Designing a minibinder against ribonuclease VapC

The binder covered a mostly helical surface of ribonuclease VapC from Verrucomicrobiota, where leucines, alanines and a phenylalanine form a nonpolar patch bordered by charged and polar residues. All structures and binding outcomes described here came from computed models of the complex, not from measurements.

Target sequence: MKAASLDSSAWIEIAHRGANAAAFLQALADPASVIVSTIALYEVWKYSSVHGDETRANQLLEFMQQGIVVPPDSHLAIQAARLSIRHKLAMADSLIYATALAHNTILWTQDDDFKTLPHVRHLAKARNV

Starting binder, 63 residues: SKEERKRRAEAYVEAGARLLKDIIEELIEAGKSGEISVEEATDKIEALLKAFRNIIENLKAKL

The two are predicted to dock like this:
């Protein structure tokens, strides 16, 4: 099973010429198996708009929305709060992680806050490329 | 249905291609301007194209 979620750091890596962009893109082989949290949409839009132009932000969001977009409901919000306390995750990270777990995906990320967590594929950000 | 899977696959490829086109153009310009080496730009473009080809091959296999 190759179901995947990407956090905002992984989506941004794809859109902004990061060294790990190709690896994250390969995790997106089947849009029917890609889970996209609406929290990730929020973070990606905000980041890309502040650091780039709106055209790139719109293109990335259009691509992201070809996956299965999932907003948090009350059950997911409470599960995210539990994960936040247990793993010391910020609210946005905990919501993205909770969504990934609820849909039985592997969470792909560059964020060190997820590095040791179960069901996570962490790729370290490259420094000299 | 098969038609819905085909339509979804086409939309995915179109959206991905639009995004990758602009990224590749930026990499070309960065290599030309010296922001990065031509070798680095070429390597990144090759890796992105290889990854995107694999996506297309996987979608075709599921149609």
């Amino acid at each position: 099973m190759k179901a995947a979620s990407l956090d905002s750091s992984a989506w941004i890596e794809i859109a902004h010429r990061g060294a790990n962009a190709a690896a994250f893109l390969q995790a997106l082989a089947d849009p029917a198996s890609v889970i996209v949290s609406t929290i990730a949409l929020y973070e990606v839009w905000k980041y890309s708009s502040v650091h780039g132009d709106e055209t790139r932000a719109n293109q990335l969001l259009e691509f992201m929305q070809q996956g299965i977009v999932v907003p948090p409901d009350s059950h997911l919000a409470i599960q995210a709060a539990r994960l936040s306390i247990r793993h010391k995750l910020a609210m946005a990270d905990s919501l993205i992680y909770a969504t990934a777990l609820a849909h039985n995906t592997i969470l792909w990320t560059q964020d060190d806050d997820f590095k040791t967590l179960p069901h996570v594929r962490h790729l370290a950000k490259a420094r000299n490329v | 249905s098969k038609e819905e899977r085909k339509r979804r696959a086409e939309a995915y490829v179109e959206a991905g291609a639009r995004l990758l086109k602009d990224i590749i153009e930026e990499l070309i310009e960065a290599g030309k301007s010296g922001e990065i080496s031509v070798e680095e730009a070429t390597d990144k473009i090759e890796a992105l194209l290889k990854a995107f080809r694999n996506i297309i091959e996987n979608l075709k296999a599921k149609l």

The binder met this surface with its first and second helices and a loop. Each design was compared with the parent sequence, meaning the best one up to that point. All swaps were in the binder.

Ile23Gln, in the first helix, made predicted binding weaker and was dropped. Isoleucine had rested against target Ala15. Glutamine kept that contact and hydrogen-bonded to the backbone of target Ile14, but binder Lys44 lost its bond to the backbone of target Arg17. The new bond may not have repaid the cost of partly burying a polar amide.

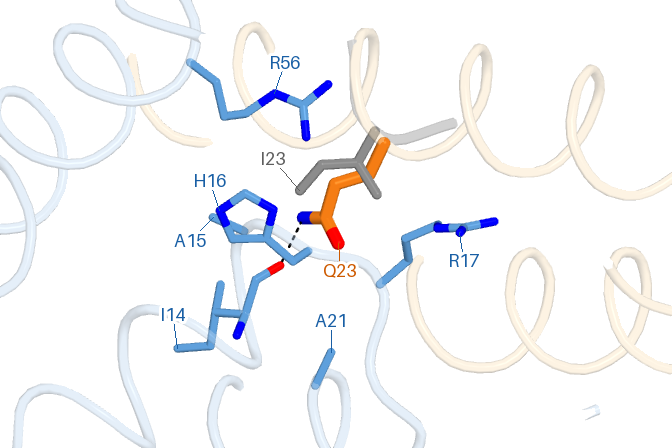
Ile23Gln, with the old side chain in gray, the new one in orange, and target residues including Ile14, Ala15 and Arg17 in blue. Only one of the repeated predictions is pictured each time, with dashes for its possible hydrogen bonds; the text follows the consensus of the predictions, so the two can differ.

The Phe52Asn design, altered in the second helix, was expected to be a weaker binder. Phenylalanine had only grazed target Leu25, and asparagine made no lasting contact. Binder Tyr12 and Leu19 lost touch with target Leu28 and Leu60, respectively, suggesting that the ring supported the interface from within the binder.

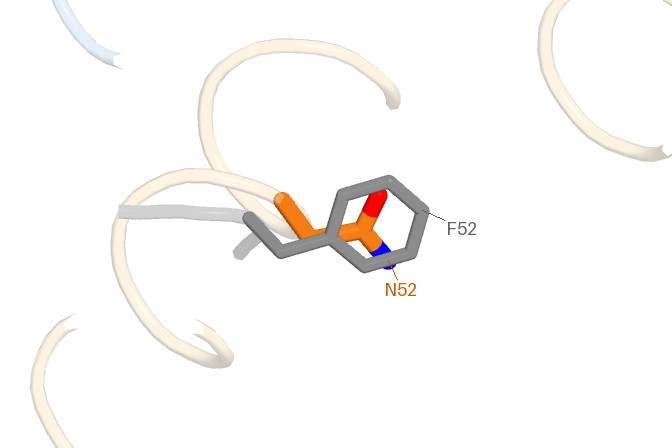
Phe52Asn, with no target residue near enough to show.

With Glu26Tyr in the first helix, predicted binding was weaker. Glutamate had formed a salt bridge with target Arg56, whereas tyrosine merely brushed target His16. Binder Leu27 and Glu35 also lost their contacts with target Arg17, so the swap appeared to loosen the hold on both arginines.

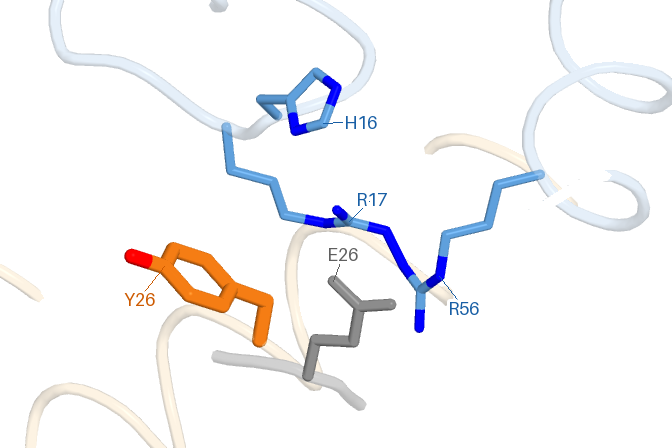
Glu26Tyr beside target His16, Arg17 and Arg56.

Glu26Trp, at the same position, also weakened predicted binding. Tryptophan lay against target Arg17, as did binder Ile23 now, but the salt bridge to target Arg56 was again gone. Aromatic bulk seemed a poor substitute for that charge pair, and Glu26 stayed.

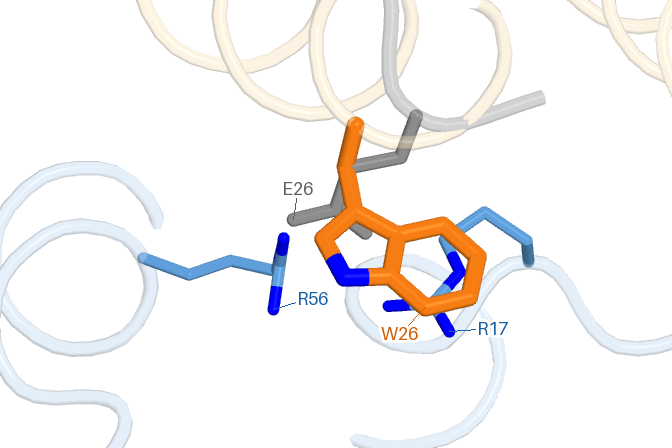
Glu26Trp with target Arg17 and Arg56.

Ala11Leu, early in the first helix, left predicted binding about the same and was not kept. Both side chains only skimmed target Gln66, so the extra nonpolar bulk found no new partner.

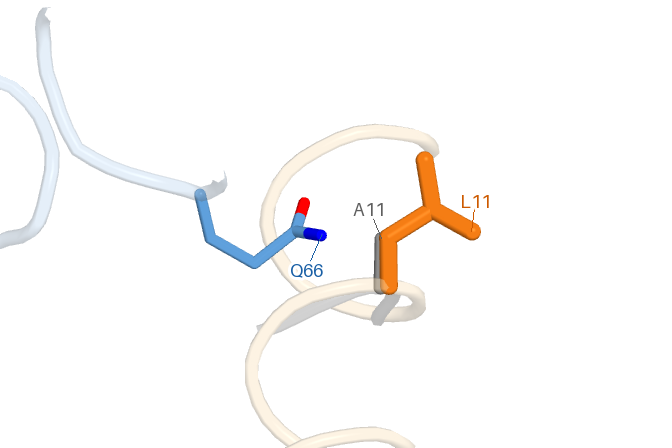
Ala11Leu near target Gln66.

The Glu40Leu design, changed in the second helix, was expected to bind about as well as the parent sequence. Leucine reached target Val129, where glutamate had made no regular contact. That valine ends the target chain and may have been too mobile to offer much. The swap was set aside.

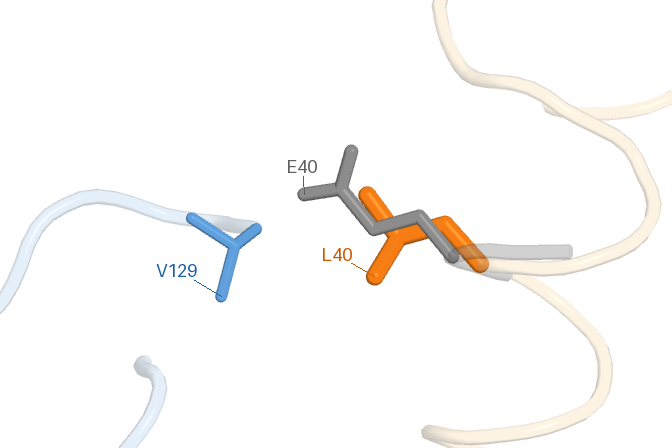
Glu40Leu and target Val129.

Ile23Val made predicted binding stronger and entered the parent sequence. Valine preserved the contact with target Ala15 and added one with target Arg17. Taken with the glutamine result, this suggested a site suited to a compact nonpolar side chain, with valine, one carbon smaller than isoleucine, allowing a closer fit.

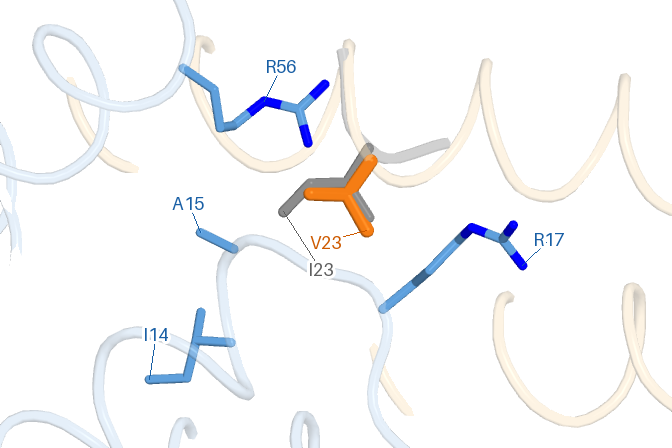
Ile23Val among target Ile14, Ala15, Arg17 and Arg56.

With Gly16Leu in the first helix, the design was expected to be a stronger binder, and it became the parent sequence. Glycine had scarcely reached target Phe63, while leucine nestled against both Phe63 and target Leu25, probably filling a nonpolar gap. Leucine also favors a helix more than glycine does. Elsewhere, binder Leu20 eased away from target Leu25, and binder Lys44 met target Ala19.

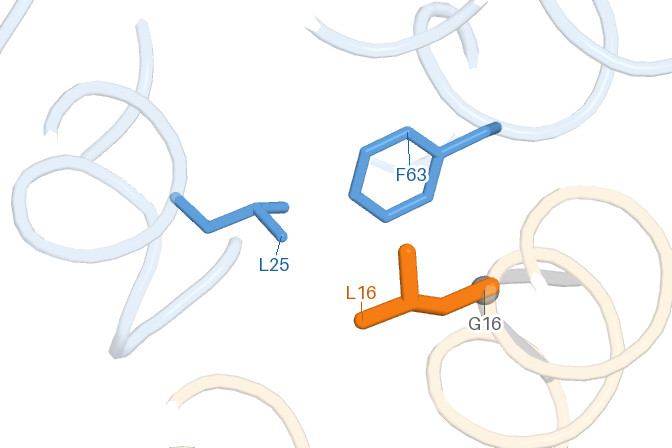
Gly16Leu with target Leu25 and Phe63.

Ala51Glu, in the second helix, brought no clear change in predicted binding and was not adopted. Glutamate retained alanine's contacts with target Ala22 and Leu25 and extended to target Gln26. Any benefit may have been offset as binder Leu16 and Ile55 lost contact with that same Leu25.

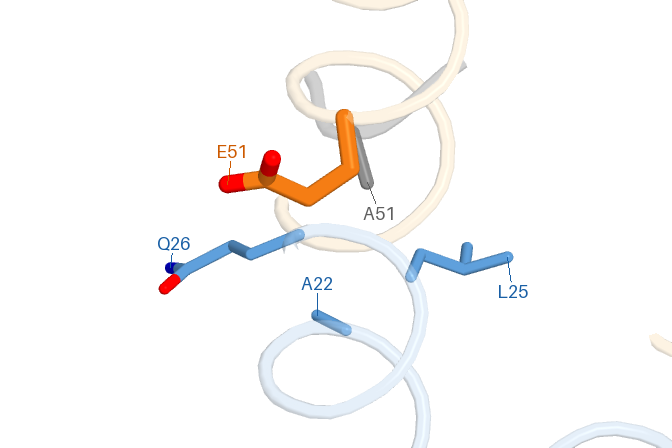
Ala51Glu beside target Ala22, Leu25 and Gln26.

After Asp22Gly in the first helix, predicted binding was stronger, and the swap was carried forward. Aspartate had hydrogen-bonded to target Gln59, whereas glycine bonded through its backbone to target Arg56. Although glycine usually destabilizes a helix, removing the aspartate side chain may have given the arginine access to the binder's main chain.

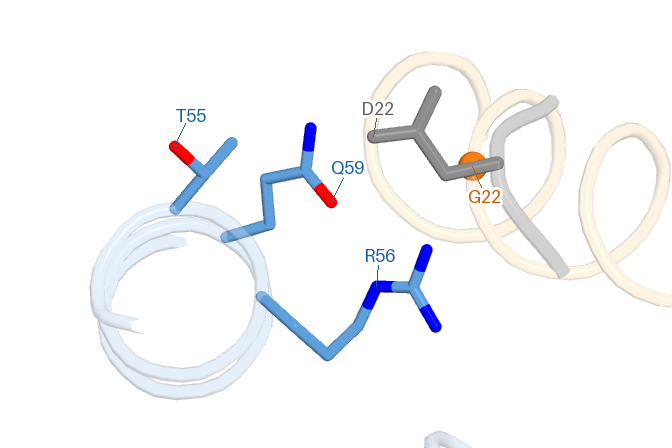
Asp22Gly with target Thr55, Arg56 and Gln59.

Lys44Arg, in the second helix, left predicted binding essentially unchanged, so lysine stayed. Arginine maintained the hydrogen bond to the backbone of target Arg17 and touched target Ala19. It also put its positive charge near that of Arg17, which may have cancelled the added contact.

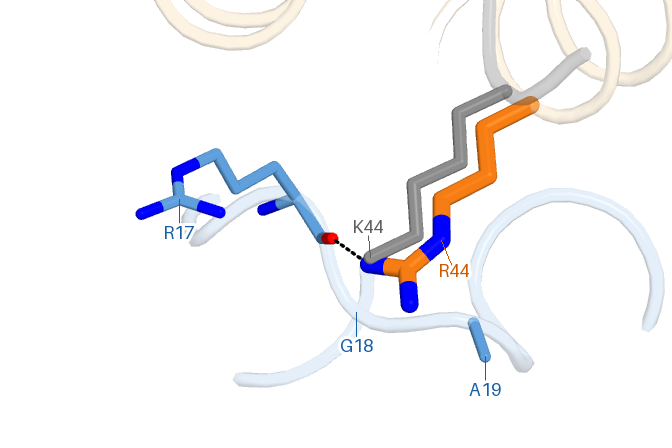
Lys44Arg near target Arg17, Gly18 and Ala19.

Ala51Glu was tried again, now alongside Gly22, and predicted binding was once more similar to that of the parent sequence. This time glutamate hydrogen-bonded to target Gln26, but binder Leu16 and Ile55 again parted from target Leu25. The exchange appeared roughly even, and alanine remained.

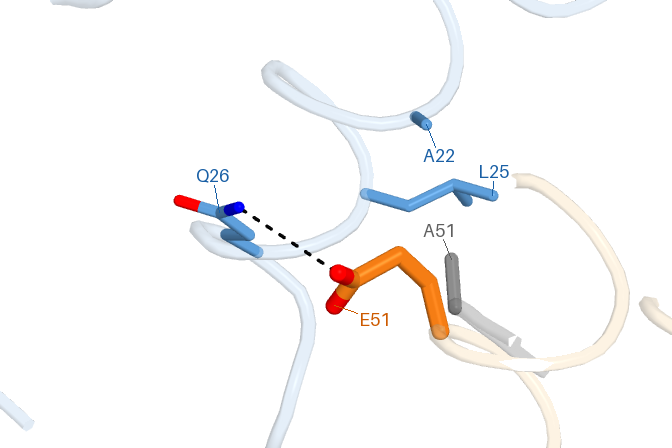
Ala51Glu in the Gly22 background, with target Ala22, Leu25 and Gln26.

The Asn58Tyr design, altered late in the second helix, was expected to be neither a stronger nor a weaker binder and was not kept. Asparagine had touched target Ala29 and hydrogen-bonded to its backbone. Tyrosine gave up that bond and spread across target Met1, Ala29 and Asp30, apparently making up for it with broader contact.

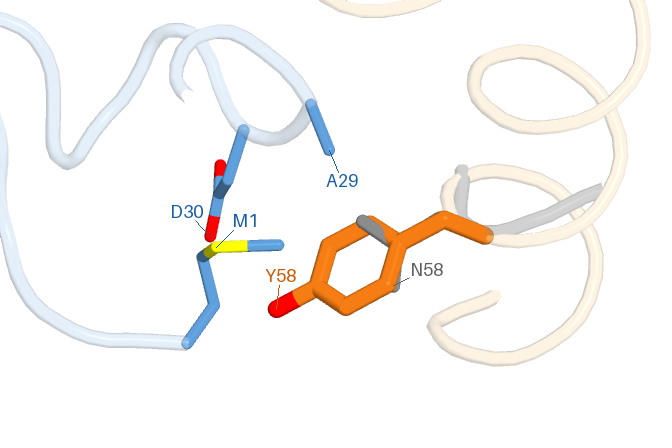
Asn58Tyr with target Met1, Ala29 and Asp30.

Leu20Phe, in the first helix, gave weaker predicted binding. The ring settled against target Leu25, which leucine had only brushed, while binder Leu16 and Ile55 lost their contacts there. Ala51Glu had shown those same losses without a penalty, so they were not a full explanation. Crowding by the ring may have contributed, as may a new approach of binder Glu26 to the like-charged target Asp53.

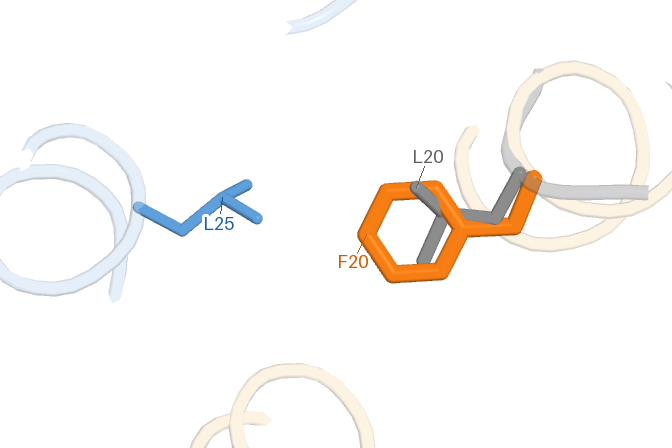
Leu20Phe next to target Leu25.

With Ala15Lys in the first helix, predicted binding stayed about level. Lysine lay against target Glu62, Phe63 and Gln66 just as alanine had, without forming a salt bridge to the glutamate. The short side chain seemed sufficient and was retained.

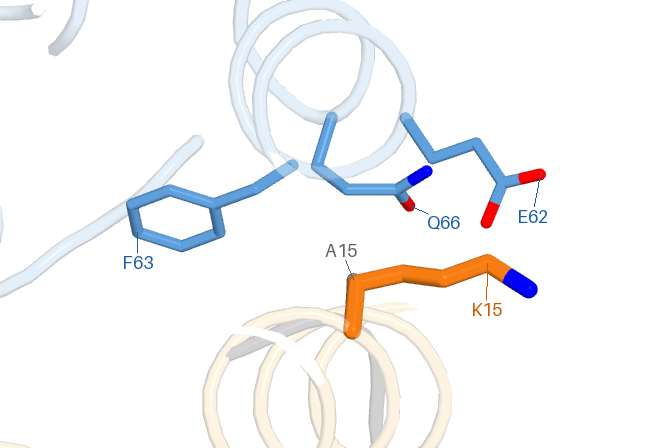
Ala15Lys beside target Glu62, Phe63 and Gln66.

The design carrying Tyr12Leu, in the first helix, was expected to be a weaker binder. Tyrosine had fitted among target Leu28, Pro31, Phe63 and Gln66 and hydrogen-bonded to the Leu28 backbone. Leucine picked up target Ala32 but lost both the bond and the contact with Leu28. The site probably favored tyrosine's combination of a broad ring and a hydroxyl at its tip.

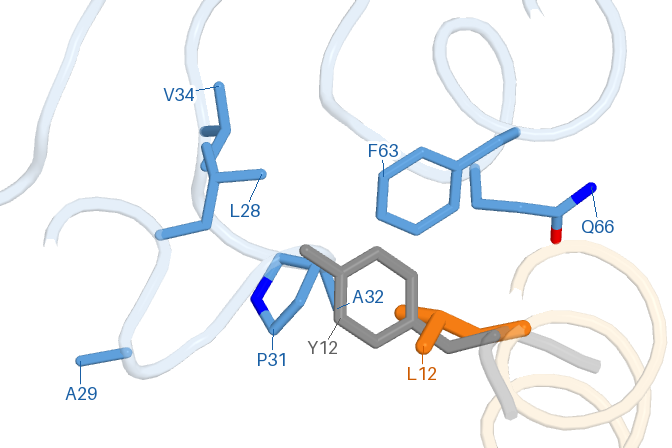
Tyr12Leu among target residues including Leu28, Pro31, Ala32, Phe63 and Gln66.

Gly22Ser made little difference to predicted binding, and glycine stayed. Serine preserved the backbone hydrogen bond to target Arg56 and restored a bond to target Gln59. Since aspartate had also bonded to Gln59 yet fared worse than glycine, the link to Arg56 looked the more useful one.

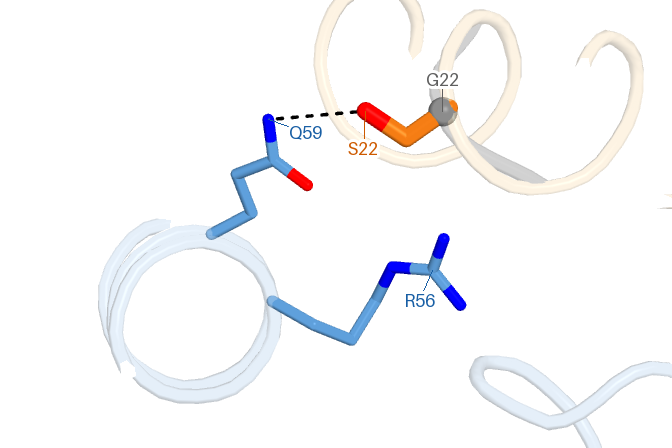
Gly22Ser with target Arg56 and Gln59.

Glu14Lys reversed a charge on the first helix without appreciably shifting predicted binding, and was not kept. Neither side chain engaged the target consistently, which likely explained the tolerance.

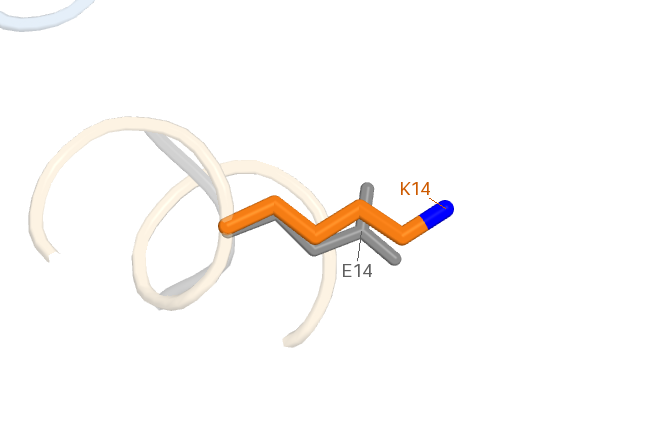
Glu14Lys, with no target residue close enough to appear.

For Ala47Ser, in the second helix, predicted binding was much the same, and the parent sequence stood. Both residues made only glancing contact with target Ala22, and the added hydroxyl found no bonding partner on the target.

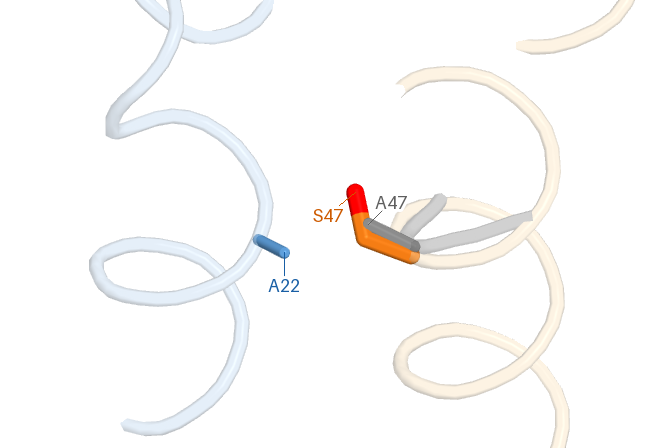
Ala47Ser near target Ala22.

The best design overall was Gly16Leu/Asp22Gly/Ile23Val. It was expected to be a far stronger binder than the starting sequence, and its interface was modelled with confidence.

Final binder: SKEERKRRAEAYVEALARLLKGVIEELIEAGKSGEISVEEATDKIEALLKAFRNIIENLKAKL

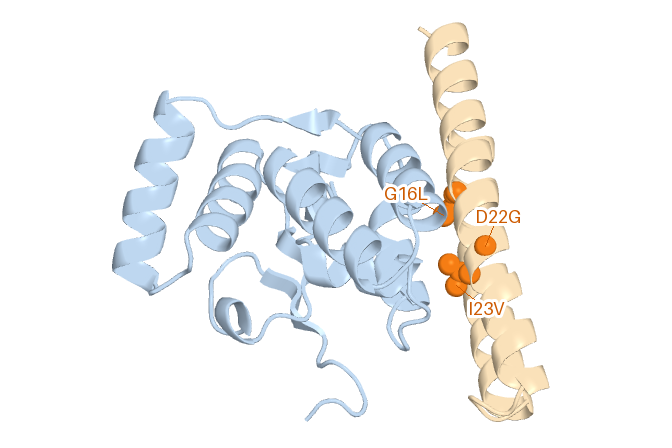
The final complex, with the target in pale blue, the binder in pale orange and the Gly16Leu/Asp22Gly/Ile23Val positions as orange spheres.

The predictions favored a binder whose first helix covered the target's nonpolar patch with side chains of well-matched size. That meant tyrosine at binder position 12 to reach the backbone of target Leu28, leucine at 16 against target Leu25 and Phe63, and a compact valine at 23 against target Ala15 and Arg17. Position 22 did best with glycine or serine, whose backbone bonded to target Arg56. Binder Leu19 and Ile55 also lay on the patch, though neither was varied.

Around the rim, the predictions favored glutamate at binder position 26, paired with target Arg56. The final model also held salt bridges from binder Arg18, Glu35 and Lys62 to target Glu62, Arg17 and Asp30, respectively, none of them tested by a swap at those positions. Binder Lys44 and Asn58 bonded to the target backbone but tolerated the replacements tried. The changes to avoid, by these predictions, were a polar amide at binder position 23 or 52, an aromatic ring at 20 or 26, and leucine in place of Tyr12. Extra bulk or contacts at positions 11, 15, 40 and 51 brought no clear gain in predicted binding.